# Editing a nanobody against a bacterial oxepin-CoA hydrolase

The surface covered by this nanobody is a helical stretch and its neighboring loops, where hydrophobic side chains lie among polar and charged ones. It belongs to bacterial oxepin-CoA hydrolase / 3-oxo-5,6-dehydrosuberyl-CoA semialdehyde dehydrogenase. All structures and binding effects here are computed, and none has been checked by experiment.

Target sequence: MRAIPFDVNDSELRETFFRRRLFEAILPLHAGTRPRWGRMTAQQMIEHLLWAFELSNGEAEVECSIPEPQRHSLKVFLYDNRPTPREFMNPVLTAGLPPLRHKGLAEATASLRVEADRFIQQASANPDATHTHPVFGPIAMEEWARSHFKHAYHHLLQFGLIGGE

Starting nanobody: QVQLQESGGGLVQAGGSLRLSCAASGTIYSLDIMGWYRQAPGKEREFVATISHGGNTLYADSVKGRFTISRDNAKNTVYLQMNSLKPEDTAVYYCAVLRLGGPGGFGPIAYWGQGTQVTVSS

Folding the sequences together gives this model.
């Protein structure tokens, strides 16, 4: 699959992405797959996405260090359709990548599948639930869906798993 | 470094209008978010409006329908059109650029202007 439709404001595209297209795109991913930029390994990338889903599912917690009112205004980024440019890597995420949690990539990917499915279920059942995002502070499930789509799309580009068109 | 200069503040009667401008000097990246904040005496600085490089906007509930944010990316300038002004809109208005990250930096960085006084008389 060379391209994925991307419109962060389209709820059906977001849901189709989490249910299917993300996992189709990562099928060619191997433990030795190198990113096109940055130093993240394939398993670190999968576990980074996994951690984000765990936050949205209330299974992990993080504090947002960005003070009000600035964190509120950053939420406008969640509605902007432009993908994150590769030149502006988030140094907070790359400077402190945690130790690997799984024996290998296959187990990490299976865990990601489980948590993505749980997210879809929880977002439908309790759309008003809020959990803290490390950049945006407390956000509800629709804003989490926008964050997940934008976040995962960026890493799919980073690992050459989708084309820019 | 980004430097910000607000203009357009002043004294206006309730129901009136003002237009604020803020010019940014220095490099503005496509992920930079520009916005307006305000601080009344004895209160904490609060969010008013923000706009992404792509033109997406967000407003505080207290100003929705009365204020309009816009930006000119060629001039690196953000505007706030304030209509139907109320005495509770009286504050120092600050322009800001929020940068999520970039070369040589860590985490979000905020650049602030010096502020412009808006006073709405009853």
């Amino acid at each position: 699959m060379r391209a994925i439709p991307f419109d962060v404001n389209d709820s059906e595209l977001r849901e189709t992405f989490f249910r299917r297209r993300l996992f189709e795109a990562i099928l060619p991913l191997h433990a030795g797959t190198r990113p096109r930029w940055g130093r993240m390994t394939a398993q670190q990338m999968i576990e980074h996405l996994l951690w984000a889903f765990e936050l949205s599912n209330g299974e992990a917690e993080v504090e947002c260090s960005i003070p009000e009112p600035q964190r509120h205004s950053l939420k406008v980024f969640l509605y902007d359709n432009r993908p994150t440019p590769r030149e502006f890597m988030n140094p907070v995420l790359t400077a402190g990548l945690p130790p690997l949690r799984h024996k290998g990539l296959a187990e990490a990917t299976a865990s990601l599948r489980v948590e993505a499915d749980r997210f879809i279920q929880q977002a439908s059942a309790n759309p008003d639930a809020t959990h803290t995002h490390p950049v945006f502070g407390p956000i509800a499930m629709e804003e989490w869906a926008r964050s997940h789509f934008k976040h995962a799309y960026h890493h799919l580009l980073q690992f050459g798993l989708i084309g820019g068109e | 470094q980004v430097q910000l200069q607000e203009s357009g503040g002043g004294l206006v009667q309730a129901g009136g209008s003002l237009r604020l401008s803020c010019a940014a000097s220095g490099t503005i990246y496509s992920l930079d978010i520009m916005g307006w904040y305000r601080q009344a005496p004895g209160k904490e600085r609060e969010f008013v409006a923000t706009i992404s490089h792509g033109g997406n906007t967000l407003y505080a509930d207290s100003v929705k329908g009365r204020f309009t944010i816009s930006r000119d990316n060629a001039k690196n300038t953000v505007y706030l059109q304030m209509n139907s002004l109320k005495p509770e809109d009286t504050a120092v208005y600050y322009c800001a650029v929020l940068r999520l990250g970039g070369p040589g930096g860590f985490g979000p960085i905020a650049y602030w202007g010096q502020g412009t006084q808006v006073t709405v008389s009853s």

Numbering is sequential along each chain and follows no antibody scheme. Initially, the binder's CDR1 loop lies against target F77, P85 and F88, CDR2 against V76, Y79, D80 and R82, and CDR3 against I66, Q70 and L74. Framework residues also meet the helix. Each mutant is compared with the parent sequence, meaning the best design so far.

## S30D+L31N

If S30D+L31N is tested, it is predicted to come out ahead of the parent sequence. In CDR1, D30 keeps the backbone hydrogen bond to target R82 and now also rests against it, plausibly helped by their opposite charges. Binder N31 gives up leucine's contacts with target F77 and F88 but hydrogen-bonds to the backbone of P83. Either edit could be responsible, and both are carried forward.

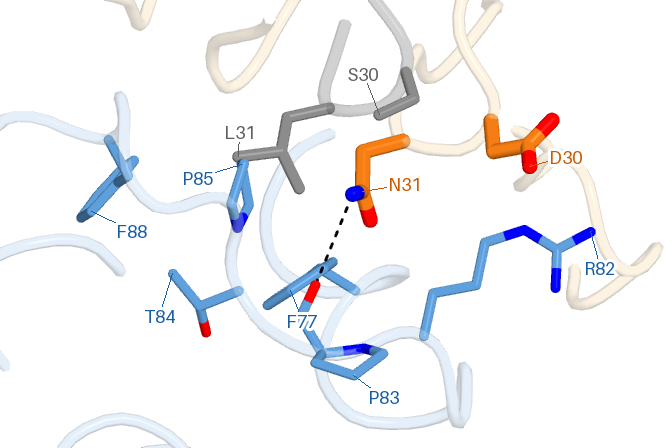
S30D+L31N near target F77, R82, P83, P85 and F88, with old side chains gray, new ones orange and target residues blue. These views use one predicted model apiece and draw its polar contacts as dashes; a bond that most other predictions lack is treated as absent in the text.

## N31F+G102N+G107F

Mutant N31F+G102N+G107F is predicted to be affinity-lowering. Binder F31 reaches target F88 but cannot make the side-chain hydrogen bond to P83. In CDR3, N102 meets target M89, while F107 exchanges backbone hydrogen bonds with target E87 and M89 for contact with I66. The binder also shifts on the surface. The added bulk may not repay the lost bonds, and the parent sequence stays.

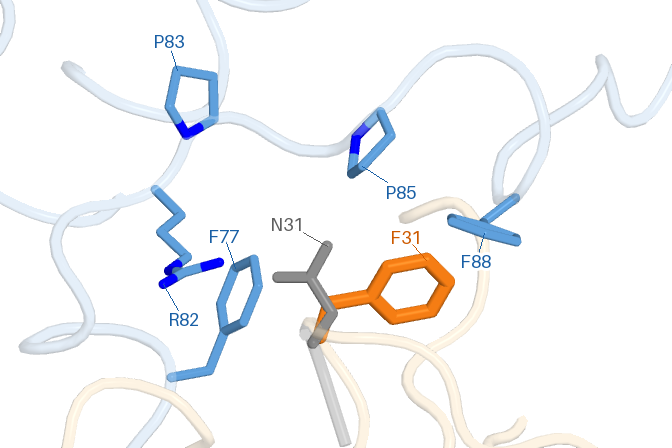
N31F beside target F77, P83, P85 and F88.

## G54S+N56T

With G54S+N56T installed, the nanobody is expected to be a superior binder. In CDR2, S54 hydrogen-bonds to target D80, as the glycine backbone did, and adds contact with R82. Binder T56 loses a bond to the backbone of target Y79 but fits against V76, Y79 and D80. Small hydroxyl side chains seem to suit this patch, even though binder H53 lets go of target R82. Both edits join the parent sequence.

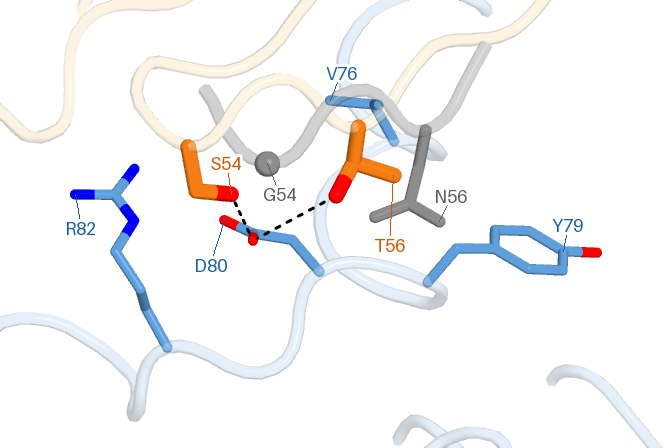
G54S+N56T with target V76, Y79, D80 and R82.

## S52A+L58P

From what the model says, S52A+L58P likely diminishes binding. In CDR2, A52 still touches target V76, but P58 loses leucine's reach to target K75 and Y79. The bond from binder S54 to target D80 also disappears. Proline may cover too little of the helix, or removing the serine hydroxyl may unsettle the loop. Neither edit is kept.

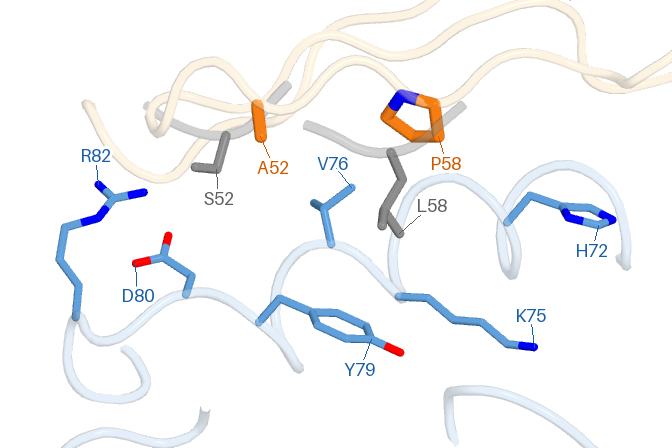
S52A+L58P near target K75, V76, Y79 and D80.

## L100Y+G102S

In the computational screen, L100Y+G102S is predicted to leave binding about unchanged. In CDR3, Y100 retains target L74 and F88, trades F77 for P91 and V135, and hydrogen-bonds to the backbone of M89. Binder S102 makes no lasting contact. There appears to be room for a ring here without a clear benefit, so the parent sequence stands.

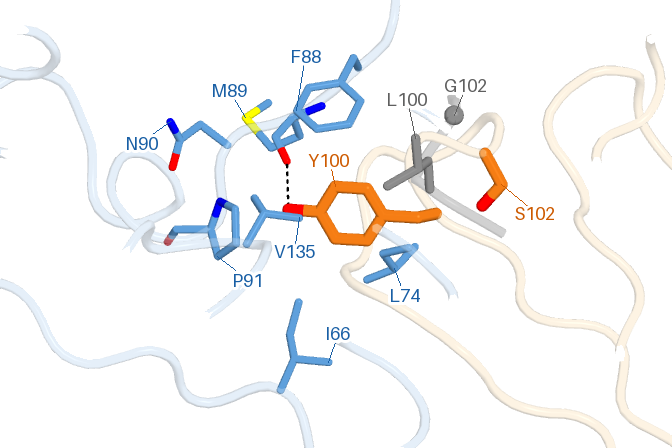
L100Y+G102S with target L74, F88, M89, P91 and V135.

## T50R+T57V+P108L

Given T50R+T57V+P108L, the mutant is expected to fall far short of the parent sequence in binding. It cannot be placed reliably on the target, so its contacts are unknown. In the parent sequence, CDR2's T50 sits against target S73 and V76, binder T57 only grazes the surface, and CDR3's P108 meets target I66. A long, charged arginine may not fit against the helix, though no edit is isolated. All three are dropped.

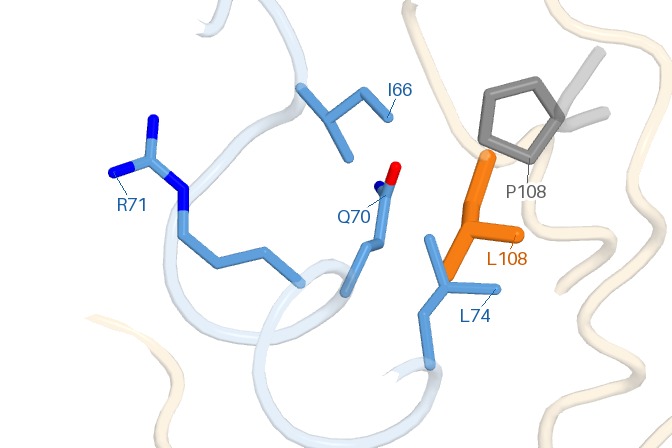
P108L laid onto the parent sequence's pose, near target I66, Q70, R71 and L74.

## L100I+P103Y

If L100I+P103Y is tested, it is expected to come out level with the parent sequence. In CDR3, I100 keeps target F77 and F88 but loses L74. Binder P103 only brushes target E87, and Y103 finds no steady partner. Isoleucine seems to preserve enough hydrophobic contact in this setting. The parent sequence is retained.

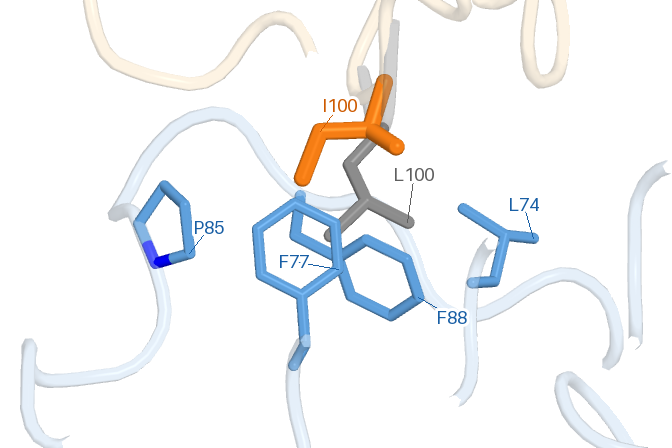
L100I among target L74, F77, P85 and F88.

## G102L+P108L+A110D

Mutant G102L+P108L+A110D is computed to be affinity-enhancing. In CDR3, L108 leaves proline's partner, target I66, for Q70 and L74. Binder D110 hydrogen-bonds to target Q70, which alanine hardly reached, while binder L102 remains as peripheral as glycine was. Nearby, binder G101 gains a backbone hydrogen bond with target M89, and binder F106 gains contact with that methionine. Together the edits may seat CDR3 better across helix and loop, and all three are carried forward.

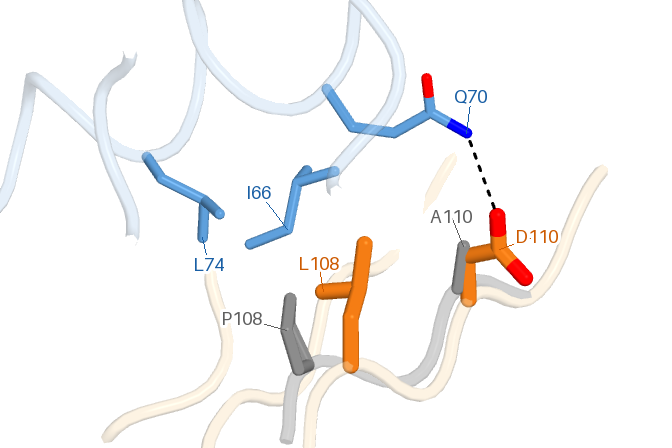
P108L+A110D beside target I66, Q70 and L74.

## S52M+S54D

With S52M+S54D installed, the nanobody is predicted to be a far inferior binder. Both CDR2 serines hydrogen-bond to target D80 in the parent sequence, and the mutant yields no dependable structure of the complex for comparison. A reasonable inference is that methionine removes a donor and crowds the site, while aspartate brings one negative charge up to another. Both edits are discarded.

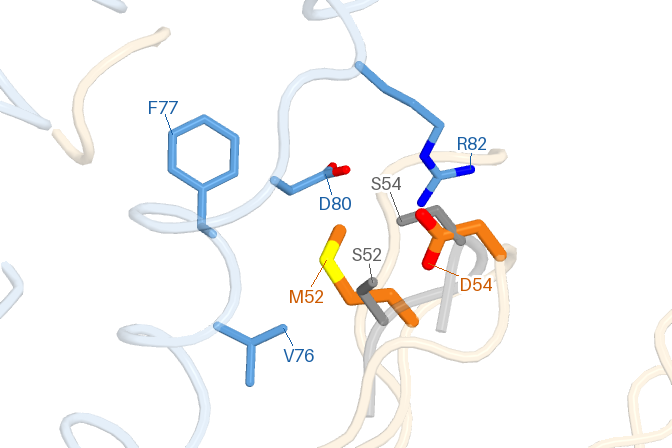
S52M+S54D with target V76, F77, D80 and R82.

## G101N+L108P

According to the model, G101N+L108P likely diminishes binding. In CDR3, N101 replaces glycine's backbone bond to target M89 with a bond to the backbone of F88. Restoring binder P108 gives up target Q70 and L74 for I66. This is consistent with leucine being useful there, although the glycine may matter too. The parent sequence stays.

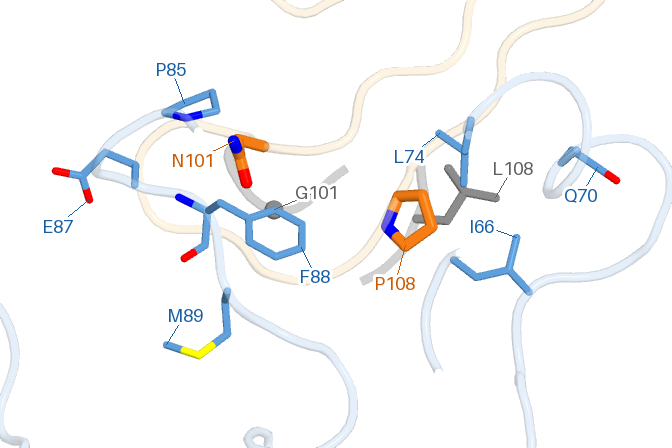
G101N+L108P near target I66, Q70, L74, F88 and M89.

## D30W+T50F+F106H

In the computational screen, D30W+T50F+F106H is predicted to weaken binding. CDR1's W30 lies against target R82 and P85 but loses the backbone hydrogen bond to R82. CDR2's F50 keeps target S73 and loses V76, while CDR3's H106 leaves target M89 and scarcely reaches T94. With losses in every loop, the cost cannot be assigned to one edit. None is kept.

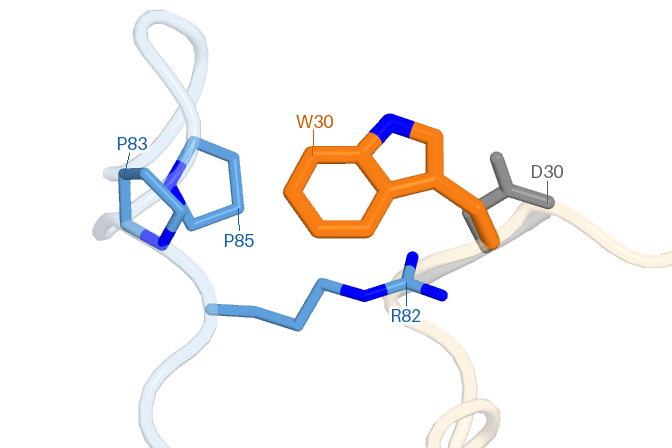
D30W beside target R82, P83 and P85.

## I33M+S52T+S54F

Given I33M+S52T+S54F, the mutant is expected to fall short of the parent sequence in binding. CDR1's M33 holds target L74 and V76 but loses S73 and F77, suggesting that branched isoleucine fits the helix better. In CDR2, T52 preserves the hydrogen bond to target D80, whereas F54 loses its own and touches only target R82. The parent sequence is unchanged.

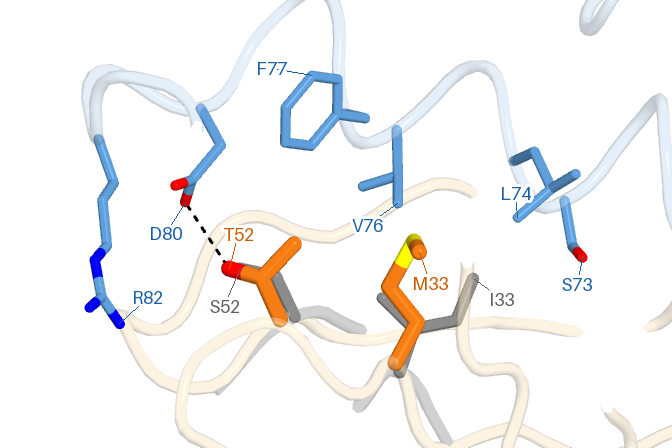
I33M+S52T with target S73, L74, V76, F77 and D80.

## T56S+L100I

If T56S+L100I is tested, it is predicted to come out behind the parent sequence. Lacking threonine's methyl group, CDR2's S56 loses target V76 and Y79, and its hydrogen bond to D80 also goes. CDR3's I100 trades target F88 and P91 for F77. Since L100I was tolerated earlier, T56S is the likelier cause, though CDR3 has changed in the meantime. Neither edit is adopted.

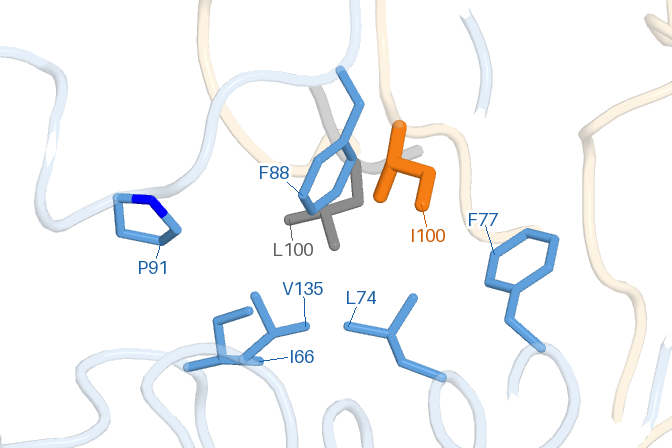
L100I among target L74, F77, F88 and P91.

## L98F+P103D

Mutant L98F+P103D is modeled as affinity-lowering. In CDR3, F98 keeps target Q70 but trades L74 for S73, and framework W112 loses its contact with target Q70. Binder D103 gives up proline's contact with target E87. An awkwardly fitting ring or repulsion between the two acids could explain the result. The parent sequence stands.

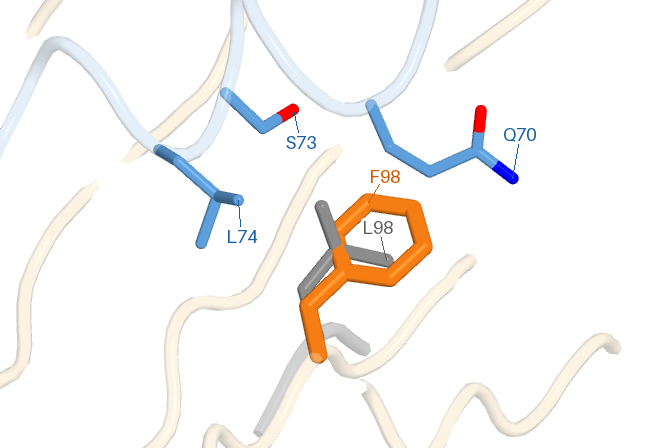
L98F beside target Q70, S73 and L74.

## T56N+F106S

With T56N+F106S installed, the nanobody is expected to be an inferior binder. CDR2's N56 still touches target D80 but loses the hydrogen bond to it, along with V76 and Y79. CDR3's S106 loses the ring's contacts with target M89 and T94. A new salt bridge between binder D30 and target R82 apparently cannot offset the lost packing. Neither edit is kept.

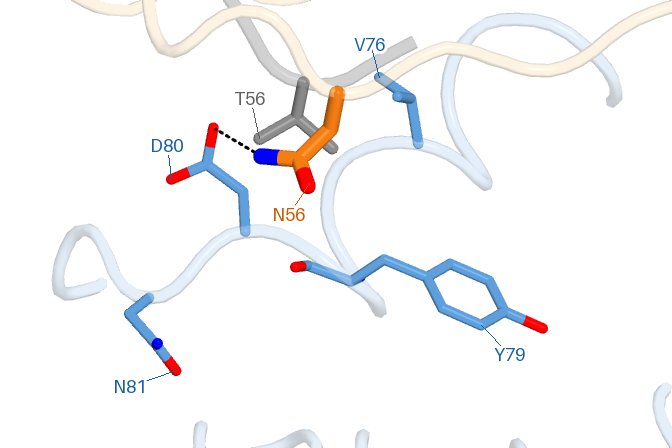
T56N near target V76, Y79, D80 and N81.

## What the predictions favor on this target

The best design carries S30D+L31N+G54S+N56T+G102L+P108L+A110D. It is predicted to bind far better than the starting nanobody, and its interface is modeled with confidence.

Final sequence: QVQLQESGGGLVQAGGSLRLSCAASGTIYDNDIMGWYRQAPGKEREFVATISHSGTTLYADSVKGRFTISRDNAKNTVYLQMNSLKPEDTAVYYCAVLRLGLPGGFGLIDYWGQGTQVTVSS

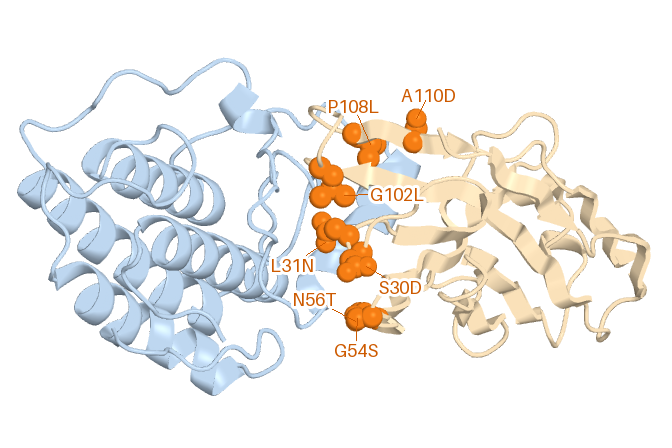
The whole final complex, with the target pale blue, the binder pale orange and side chains that differ from the start as orange spheres.

Because the edits come in groups, preferences at single positions are inferences. Along the target helix, the predictions favor aliphatic side chains at binder I33, L58, L98 and L108, with a compact T50. Binder D110 offers a hydrogen-bond acceptor to target Q70, and the unedited framework residues Y37, F47 and W112 complete the cover.

Around target D80, they favor small hydroxyl donors at binder S52, S54 and T56, with threonine also supplying nonpolar contact. Near target R82 and P85, they favor the polar binder pair D30 and N31. Toward target F88 and M89, they favor a hydrophobic residue at binder position 100, where several shapes can be tolerated, a backbone bond from G101 and an aromatic F106.

The predictions argue most strongly against combinations that put arginine at binder position 50, or bulk and negative charge beside target D80. They also disfavor mutants with large rings at binder positions 30, 31, 50, 54 or 98, proline at 58 or 108, an acid at 103, or a more polar side chain at 56 or 106.